The target was a MYG1 family protein from Acetobacteraceae. Its binding site ran from an extended N-terminal segment across neighboring loops to helices carrying basic and acidic patches.

Target sequence: MAKLPQLPSGSFAEMRMLMFSHDRPLQLATHSGTFHADDCLAYVVLLGALGLGLDNGTHVLLRTRDRVALDAADIVWDVGGVADEARWRFDHHQPGAPKAPNGDPLSSVGLVWRTTSPGNSLTLGQRYVRNTLAGSGFPEVADDVVARIAENVRYKFVRHVDLVDNGVERTAPTDLTALVDAFNSSWDEPSQSDPAAFEARQLAGFLRASRMVAVALEQQVEKERGTVFASQAVARAWENCRSGITGLHPDLLELPRGMPWQRTAFELALPILYVMSPEPDGRWKLQAMPAEKGSLRNRLDMPEAWRGLQDAALEQACGIPGAAFVHRSGHLAIAATRDAALAMAQACLATRPSPAEALRKAWGR

Starting minibinder, 69 residues: MYTIRVYPAYNYSTGKAYLVITLDDDGRRRVRVIPVPDLRPIHELRIRVADREEALDIAREIEAFARSQ

All structures and binding outcomes described here were computed predictions, not measurements. Each mutant was built from and compared with the reference, the best design up to that point. Residues belong to the binder unless marked as the target's.

## Mutant 1: Tyr7Glu, Phe65Trp

Tyr7, in the first strand, lay against target Arg130 and Asn131, and Phe65, in the helix, touched target Ala2. Once both substitutions were in the sequence, predicted affinity was far lower. No reliable pose emerged, so contacts could not explain the loss, and neither substitution could be blamed alone.

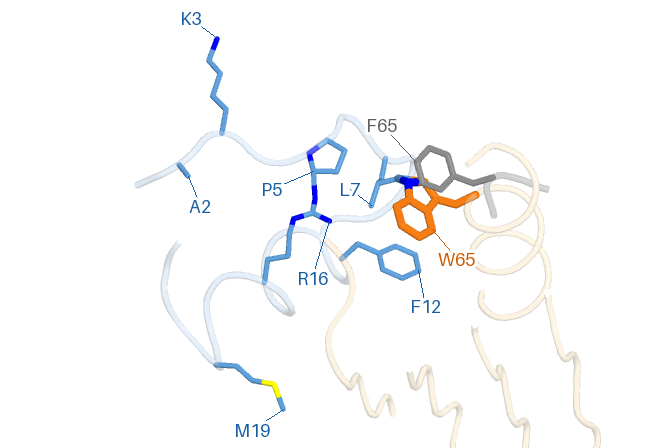
Phe65Trp near target Ala2, Lys3 and Pro5, with the old side chain gray, the new one orange and target residues blue. Only one of the repeated predictions is pictured each time, with dashes for its possible hydrogen bonds; a bond that most other predictions lack is treated as absent in the text.

## Mutant 2: Glu44Gln, Leu45Val

Loop residue Glu44 formed salt bridges with target Arg127 and Arg130 and a hydrogen bond with target Asn120. Leu45, in the fourth strand, grazed target Leu18. Placed in the reference, the pair seemed strongly unfavorable to modelled binding. The binder's position became uncertain. Losing the charge that matched two arginines was a plausible cause, though Leu45Val may have contributed.

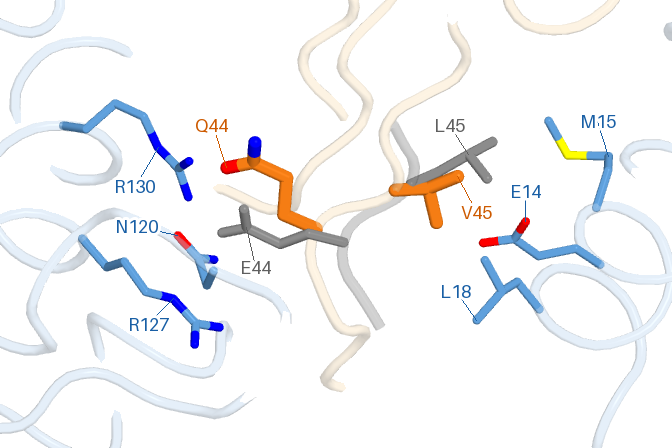
Glu44Gln and Leu45Val laid onto the reference pose, near target Leu18, Arg127 and Arg130.

## Mutant 3: Tyr12Thr, Glu44Tyr, Ile58Asn

Loop residue Tyr12 rested on target Ala214, its backbone bonded to target Glu218. Glu44 held the target arginines, and helix residue Ile58 met target Pro8. With the binder carrying all three substitutions, affinity was expected to fall sharply. No dependable complex was obtained. Removing an acid, an aromatic ring and a hydrophobic side chain may have weakened several patches at once.

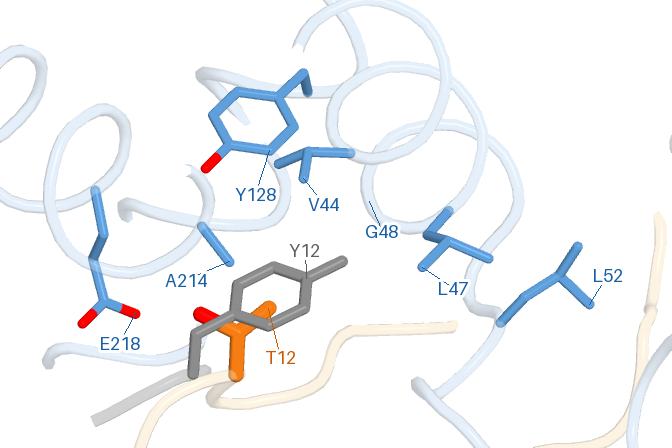
Tyr12Thr laid onto the reference pose, near target Leu47, Ala214 and Glu218.

## Mutant 4: Asn11Arg, Asp57Glu, Phe65Trp

Asn11, in the first strand, hydrogen-bonded to the backbone of target Gly135. In the helix, Asp57 had no lasting target contact and Phe65 touched target Ala2. The computed verdict was an improved binder, which became the reference.

Arg11 formed salt bridges with target Glu218 and Glu222. Trp65 spread over target Ala2 through Pro5 and hydrogen-bonded to the backbone of target Lys3, which a phenyl ring cannot do. Glu57 stayed clear of the target, so the new charge pairing and the broad indole were the likelier contributors.

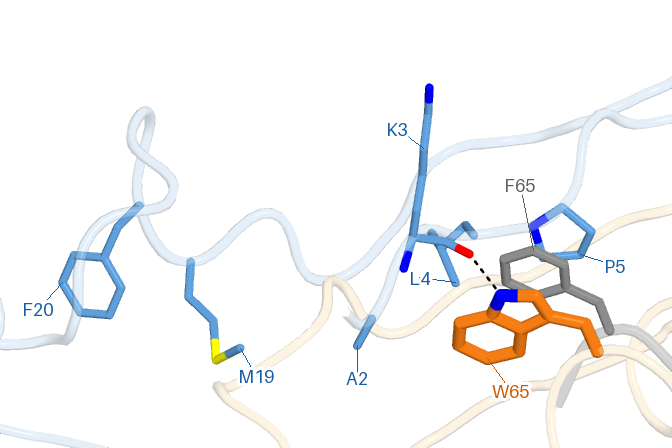
Phe65Trp beside target Ala2, Lys3, Leu4 and Pro5.

## Mutant 5: Arg46Phe, Gln69Leu

Arg46, in the fourth strand, sat near the like charge of target Arg16, while terminal Gln69 brushed target Met1 and Ala2. Following these substitutions, the complex was predicted to be more stable, and both were carried forward.

Phe46 lay against target Arg16 and paired with its backbone, whereas Leu69 only skimmed target Ala2. Relief of charge repulsion probably helped the binder and target strands pair, although Arg46Phe was not tested alone.

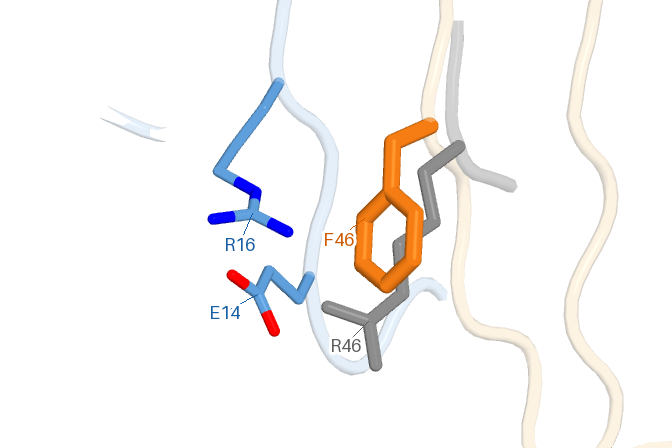
Arg46Phe beside target Glu14 and Arg16.

## Mutant 6: Ser13Glu, Glu44Pro, Ala50Arg

All three positions lay in loops. Ser13 hydrogen-bonded to target Glu218, Glu44 held the target arginines and the backbone of target Leu18, and Ala50 grazed target Ser11. Once these substitutions were present, predicted affinity was much lower. No trustworthy pose remained. Proline lacks both the charge and a backbone NH, and Glu13 may have repelled target Glu218.

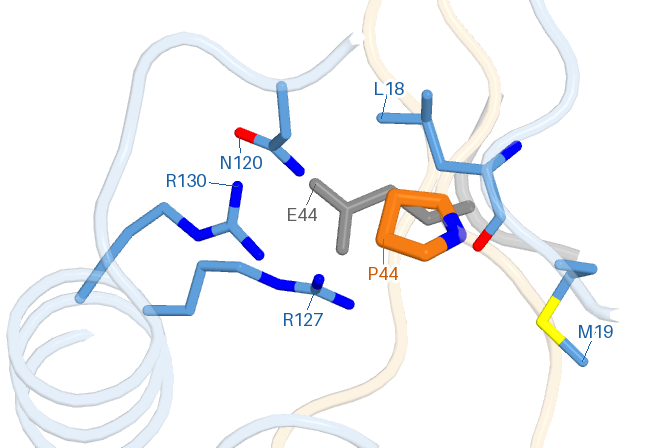
Glu44Pro laid onto the reference pose, near target Leu18, Arg127 and Arg130.

## Mutant 7: His43Ile, Glu54Asn, Ile62Trp

Loop residue His43 contacted target Met17 and Met19. In the helix, Glu54 hydrogen-bonded to target Ser11 and Ile62 met target Leu7. In the reference, this combination appeared highly unfavorable to predicted binding. The binder could not be placed reliably, leaving lost hydrogen bonds or crowding by tryptophan as guesses.

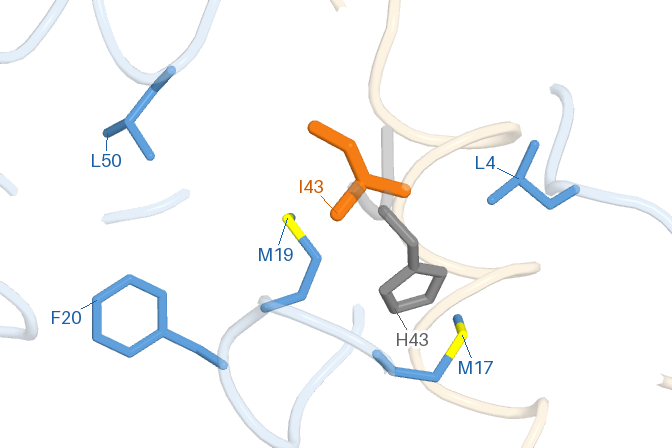
His43Ile laid onto the reference pose, near target Met17 and Met19.

## Mutant 8: His43Val, Phe46Trp

His43 rested on the two target methionines, and Phe46 paired with target Arg16. With both substitutions in the binder, affinity was expected to fall. Val43 scarcely reached target Met19, and Trp46 moved to target Asn120. Backbone bonds to target Ala13, Arg16 and Leu18 disappeared, suggesting that one or both changes disturbed the strand pairing.

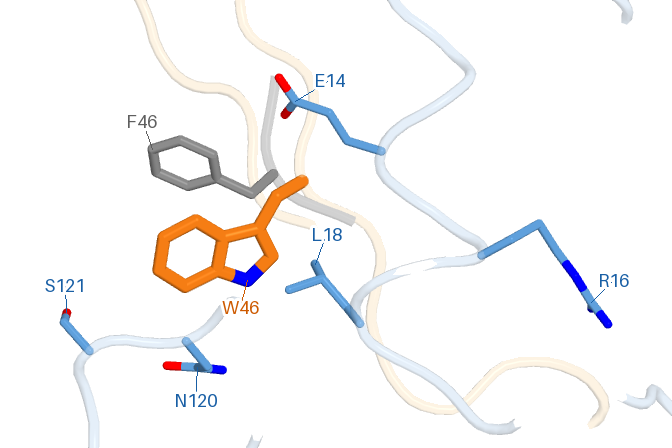
Phe46Trp among target Arg16, Leu18 and Asn120.

## Mutant 9: Tyr7Leu, His43Ile

Tyr7 lay across target Arg130 and Asn131, and His43 against target Met17 and Met19. The predicted verdict was a severely impaired binder. Leu7 kept only target Arg130, and Ile43 had no persistent target contact. Every mutant with a β-branched residue at 43 had fared worse, hinting that histidine fitted better, though other substitutions always came along.

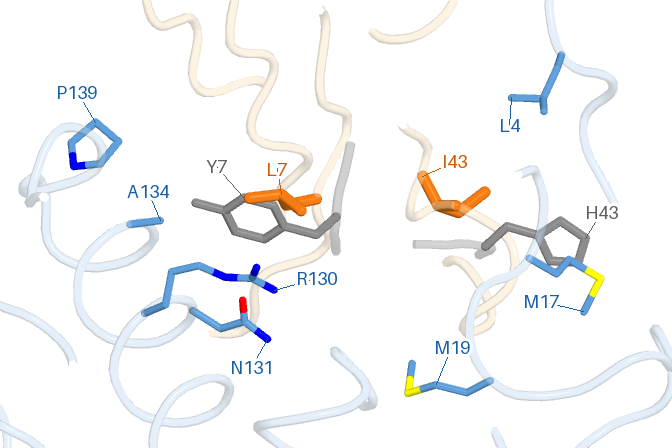
His43Ile and Tyr7Leu with target Met17, Met19, Arg130 and Asn131.

## Mutant 10: Val31Tyr, Asp51Tyr

Val31, in the third strand, touched target Pro139 and Glu140, and loop residue Asp51 brushed target Ser11. Following the substitutions, the modelled complex was about equally stable, and the reference was retained. Tyr31 kept the same partners, while Tyr51 found no steady one. Both positions seemed to have room for a ring without profiting from it.

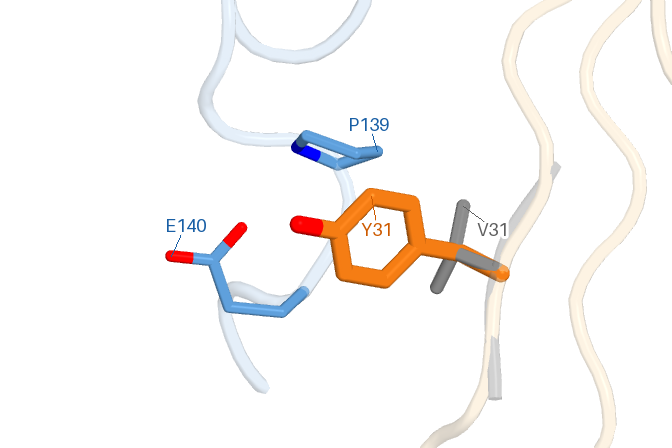
Val31Tyr beside target Pro139 and Glu140.

## Mutant 11: Arg11Lys, Glu61Met

Arg11 bridged target Glu218 and Glu222, and helix residue Glu61 lightly touched target Pro8. Once both were replaced, computed affinity was far lower. Lys11 kept both salt bridges and Met61 reached target Leu7, but Tyr7 lost target Asn131 and Tyr10 lost target Leu52. These shifts did not readily explain so large a drop.

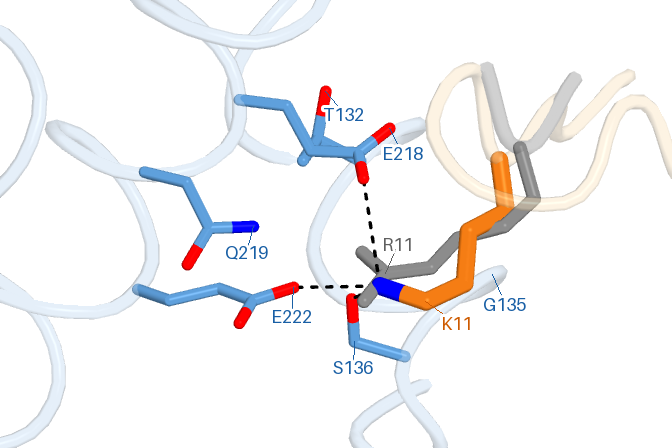
Arg11Lys near target Ser136, Glu218 and Glu222.

## Mutant 12: Tyr18Asn, Arg48Val, Ile58Tyr

Tyr18, in the second strand, covered target Gly135. Arg48, in the fourth, made backbone bonds with target Ala13 and Glu14, and Ile58 met target Phe12. Together the substitutions seemed very unfavorable to modelled binding. No credible pose resulted. Loss of a flat ring over glycine, or added bulk at 58, might have been responsible.

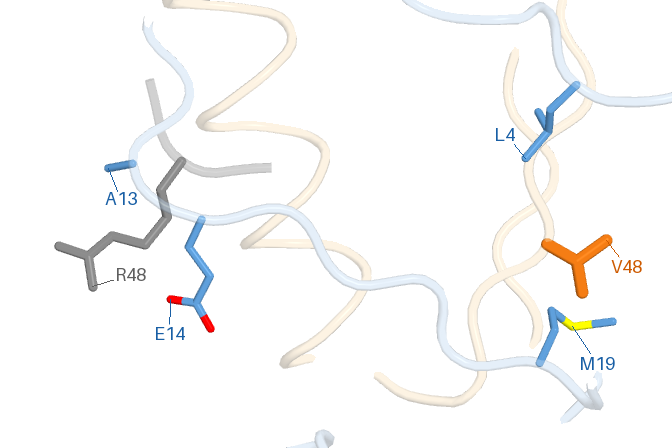
Arg48Val laid onto the reference pose, near target Ala13 and Glu14.

## Mutant 13: Pro8Met, Trp65Tyr

Pro8, in the first strand, touched target Gly51, its backbone bonded to target Asn131. Trp65 lay along target Lys3 through Pro5. With the binder carrying this pair, affinity was predicted to fall steeply. Met8 still touched target Gly51 and Tyr65 met target Ala2 and Leu4, but both positions lost their hydrogen bonds. Those losses, with that of the bond from Glu44 to target Leu18, may have loosened the interface.

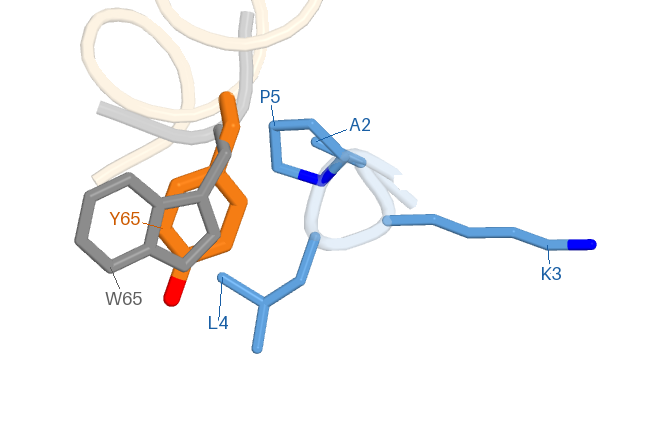
Trp65Tyr beside target Ala2, Lys3, Leu4 and Pro5.

## Mutant 14: Val20Met, Arg29Trp, Ala50Lys

Arg29, in the third strand, formed a salt bridge with target Asp143 and bonded to the backbone of target Val141. Val20, in the second strand, grazed target Ala134, as Ala50 did target Ser11. The computed verdict was a greatly impaired binder. Its placement was unresolved. Removing the salt bridge was a plausible cause, but was not isolated.

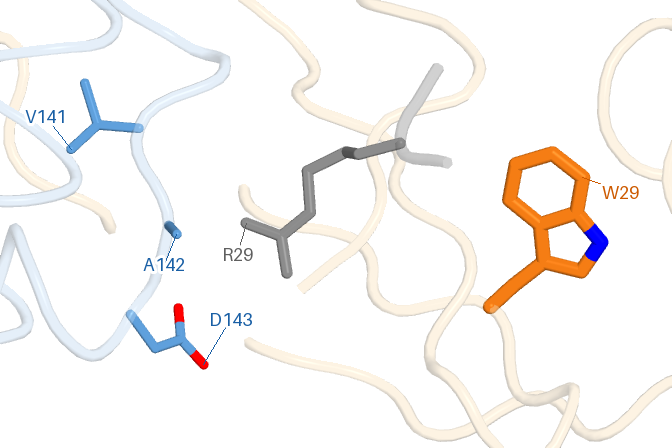
Arg29Trp laid onto the reference pose, near target Val141 and Asp143.

## Mutant 15: Tyr7Glu, Phe46Leu

Tyr7 rested on target Arg130 and Asn131, and Phe46 on target Arg16. Following these substitutions, the predicted complex was more stable, and this mutant became the reference.

Glu7 formed a salt bridge with target Arg130 and a hydrogen bond with target Asn120. Leu46 preserved the backbone bond to target Arg16 and settled against target Leu18. Either charge pairing or aliphatic packing could have helped. Tyr7Glu had also been part of the much poorer mutant 1, so its value may have depended on the surrounding sequence.

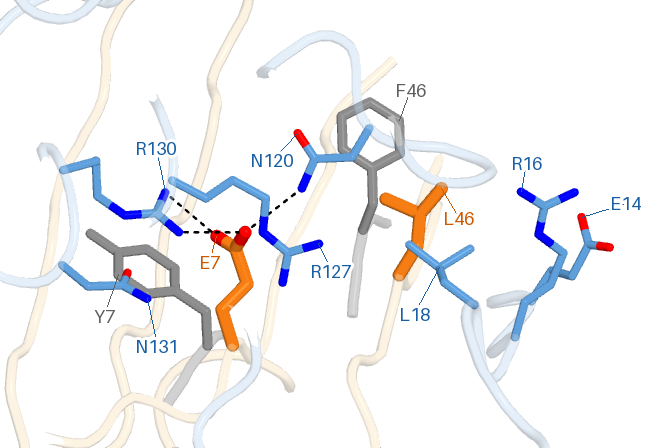
Phe46Leu and Tyr7Glu with target Arg16, Leu18, Asn120 and Arg130.

## The final design

Mutant 15 ranked best, with predicted binding far better than the start. It differed from the start by Tyr7Glu, Asn11Arg, Arg46Leu, Asp57Glu, Phe65Trp and Gln69Leu.

Final sequence: MYTIRVEPAYRYSTGKAYLVITLDDDGRRRVRVIPVPDLRPIHELLIRVADREEALEIAREIEAWARSL

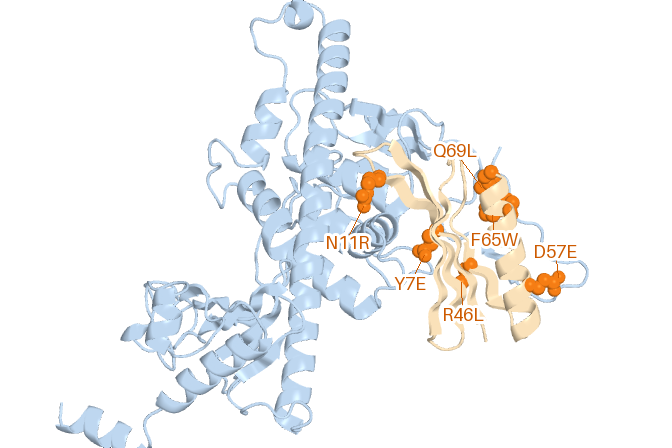
The whole final complex, with the target pale blue, the binder pale orange and side chains that differ from the start as orange spheres.

The predictions favored acids facing the target's Arg127 and Arg130 patch: Glu44 and, in the final background, Glu7. They also favored Arg29 opposite target Asp143, and Arg11, which ended up lying on target Glu218 and hydrogen-bonding to target Thr132 and Ser136. Tyr10, Tyr12 and Tyr18 supplied aromatic packing around target Leu47, Ala214 and Gly135.

Along the target's N-terminal segment, the preferred arrangement was backbone pairing through positions 44, 46 and 48, with leucine or phenylalanine at 46 and histidine at 43. The helix added a hydrophobic face of Ile58, Ile62 and Trp65.

Because substitutions always came in groups, the cautions remained inferences. The predictions argued against removing the charge at 29 or 44, β-branching at 43, arginine or tryptophan at 46, and assuming that lysine could stand in for Arg11 or tyrosine for Trp65.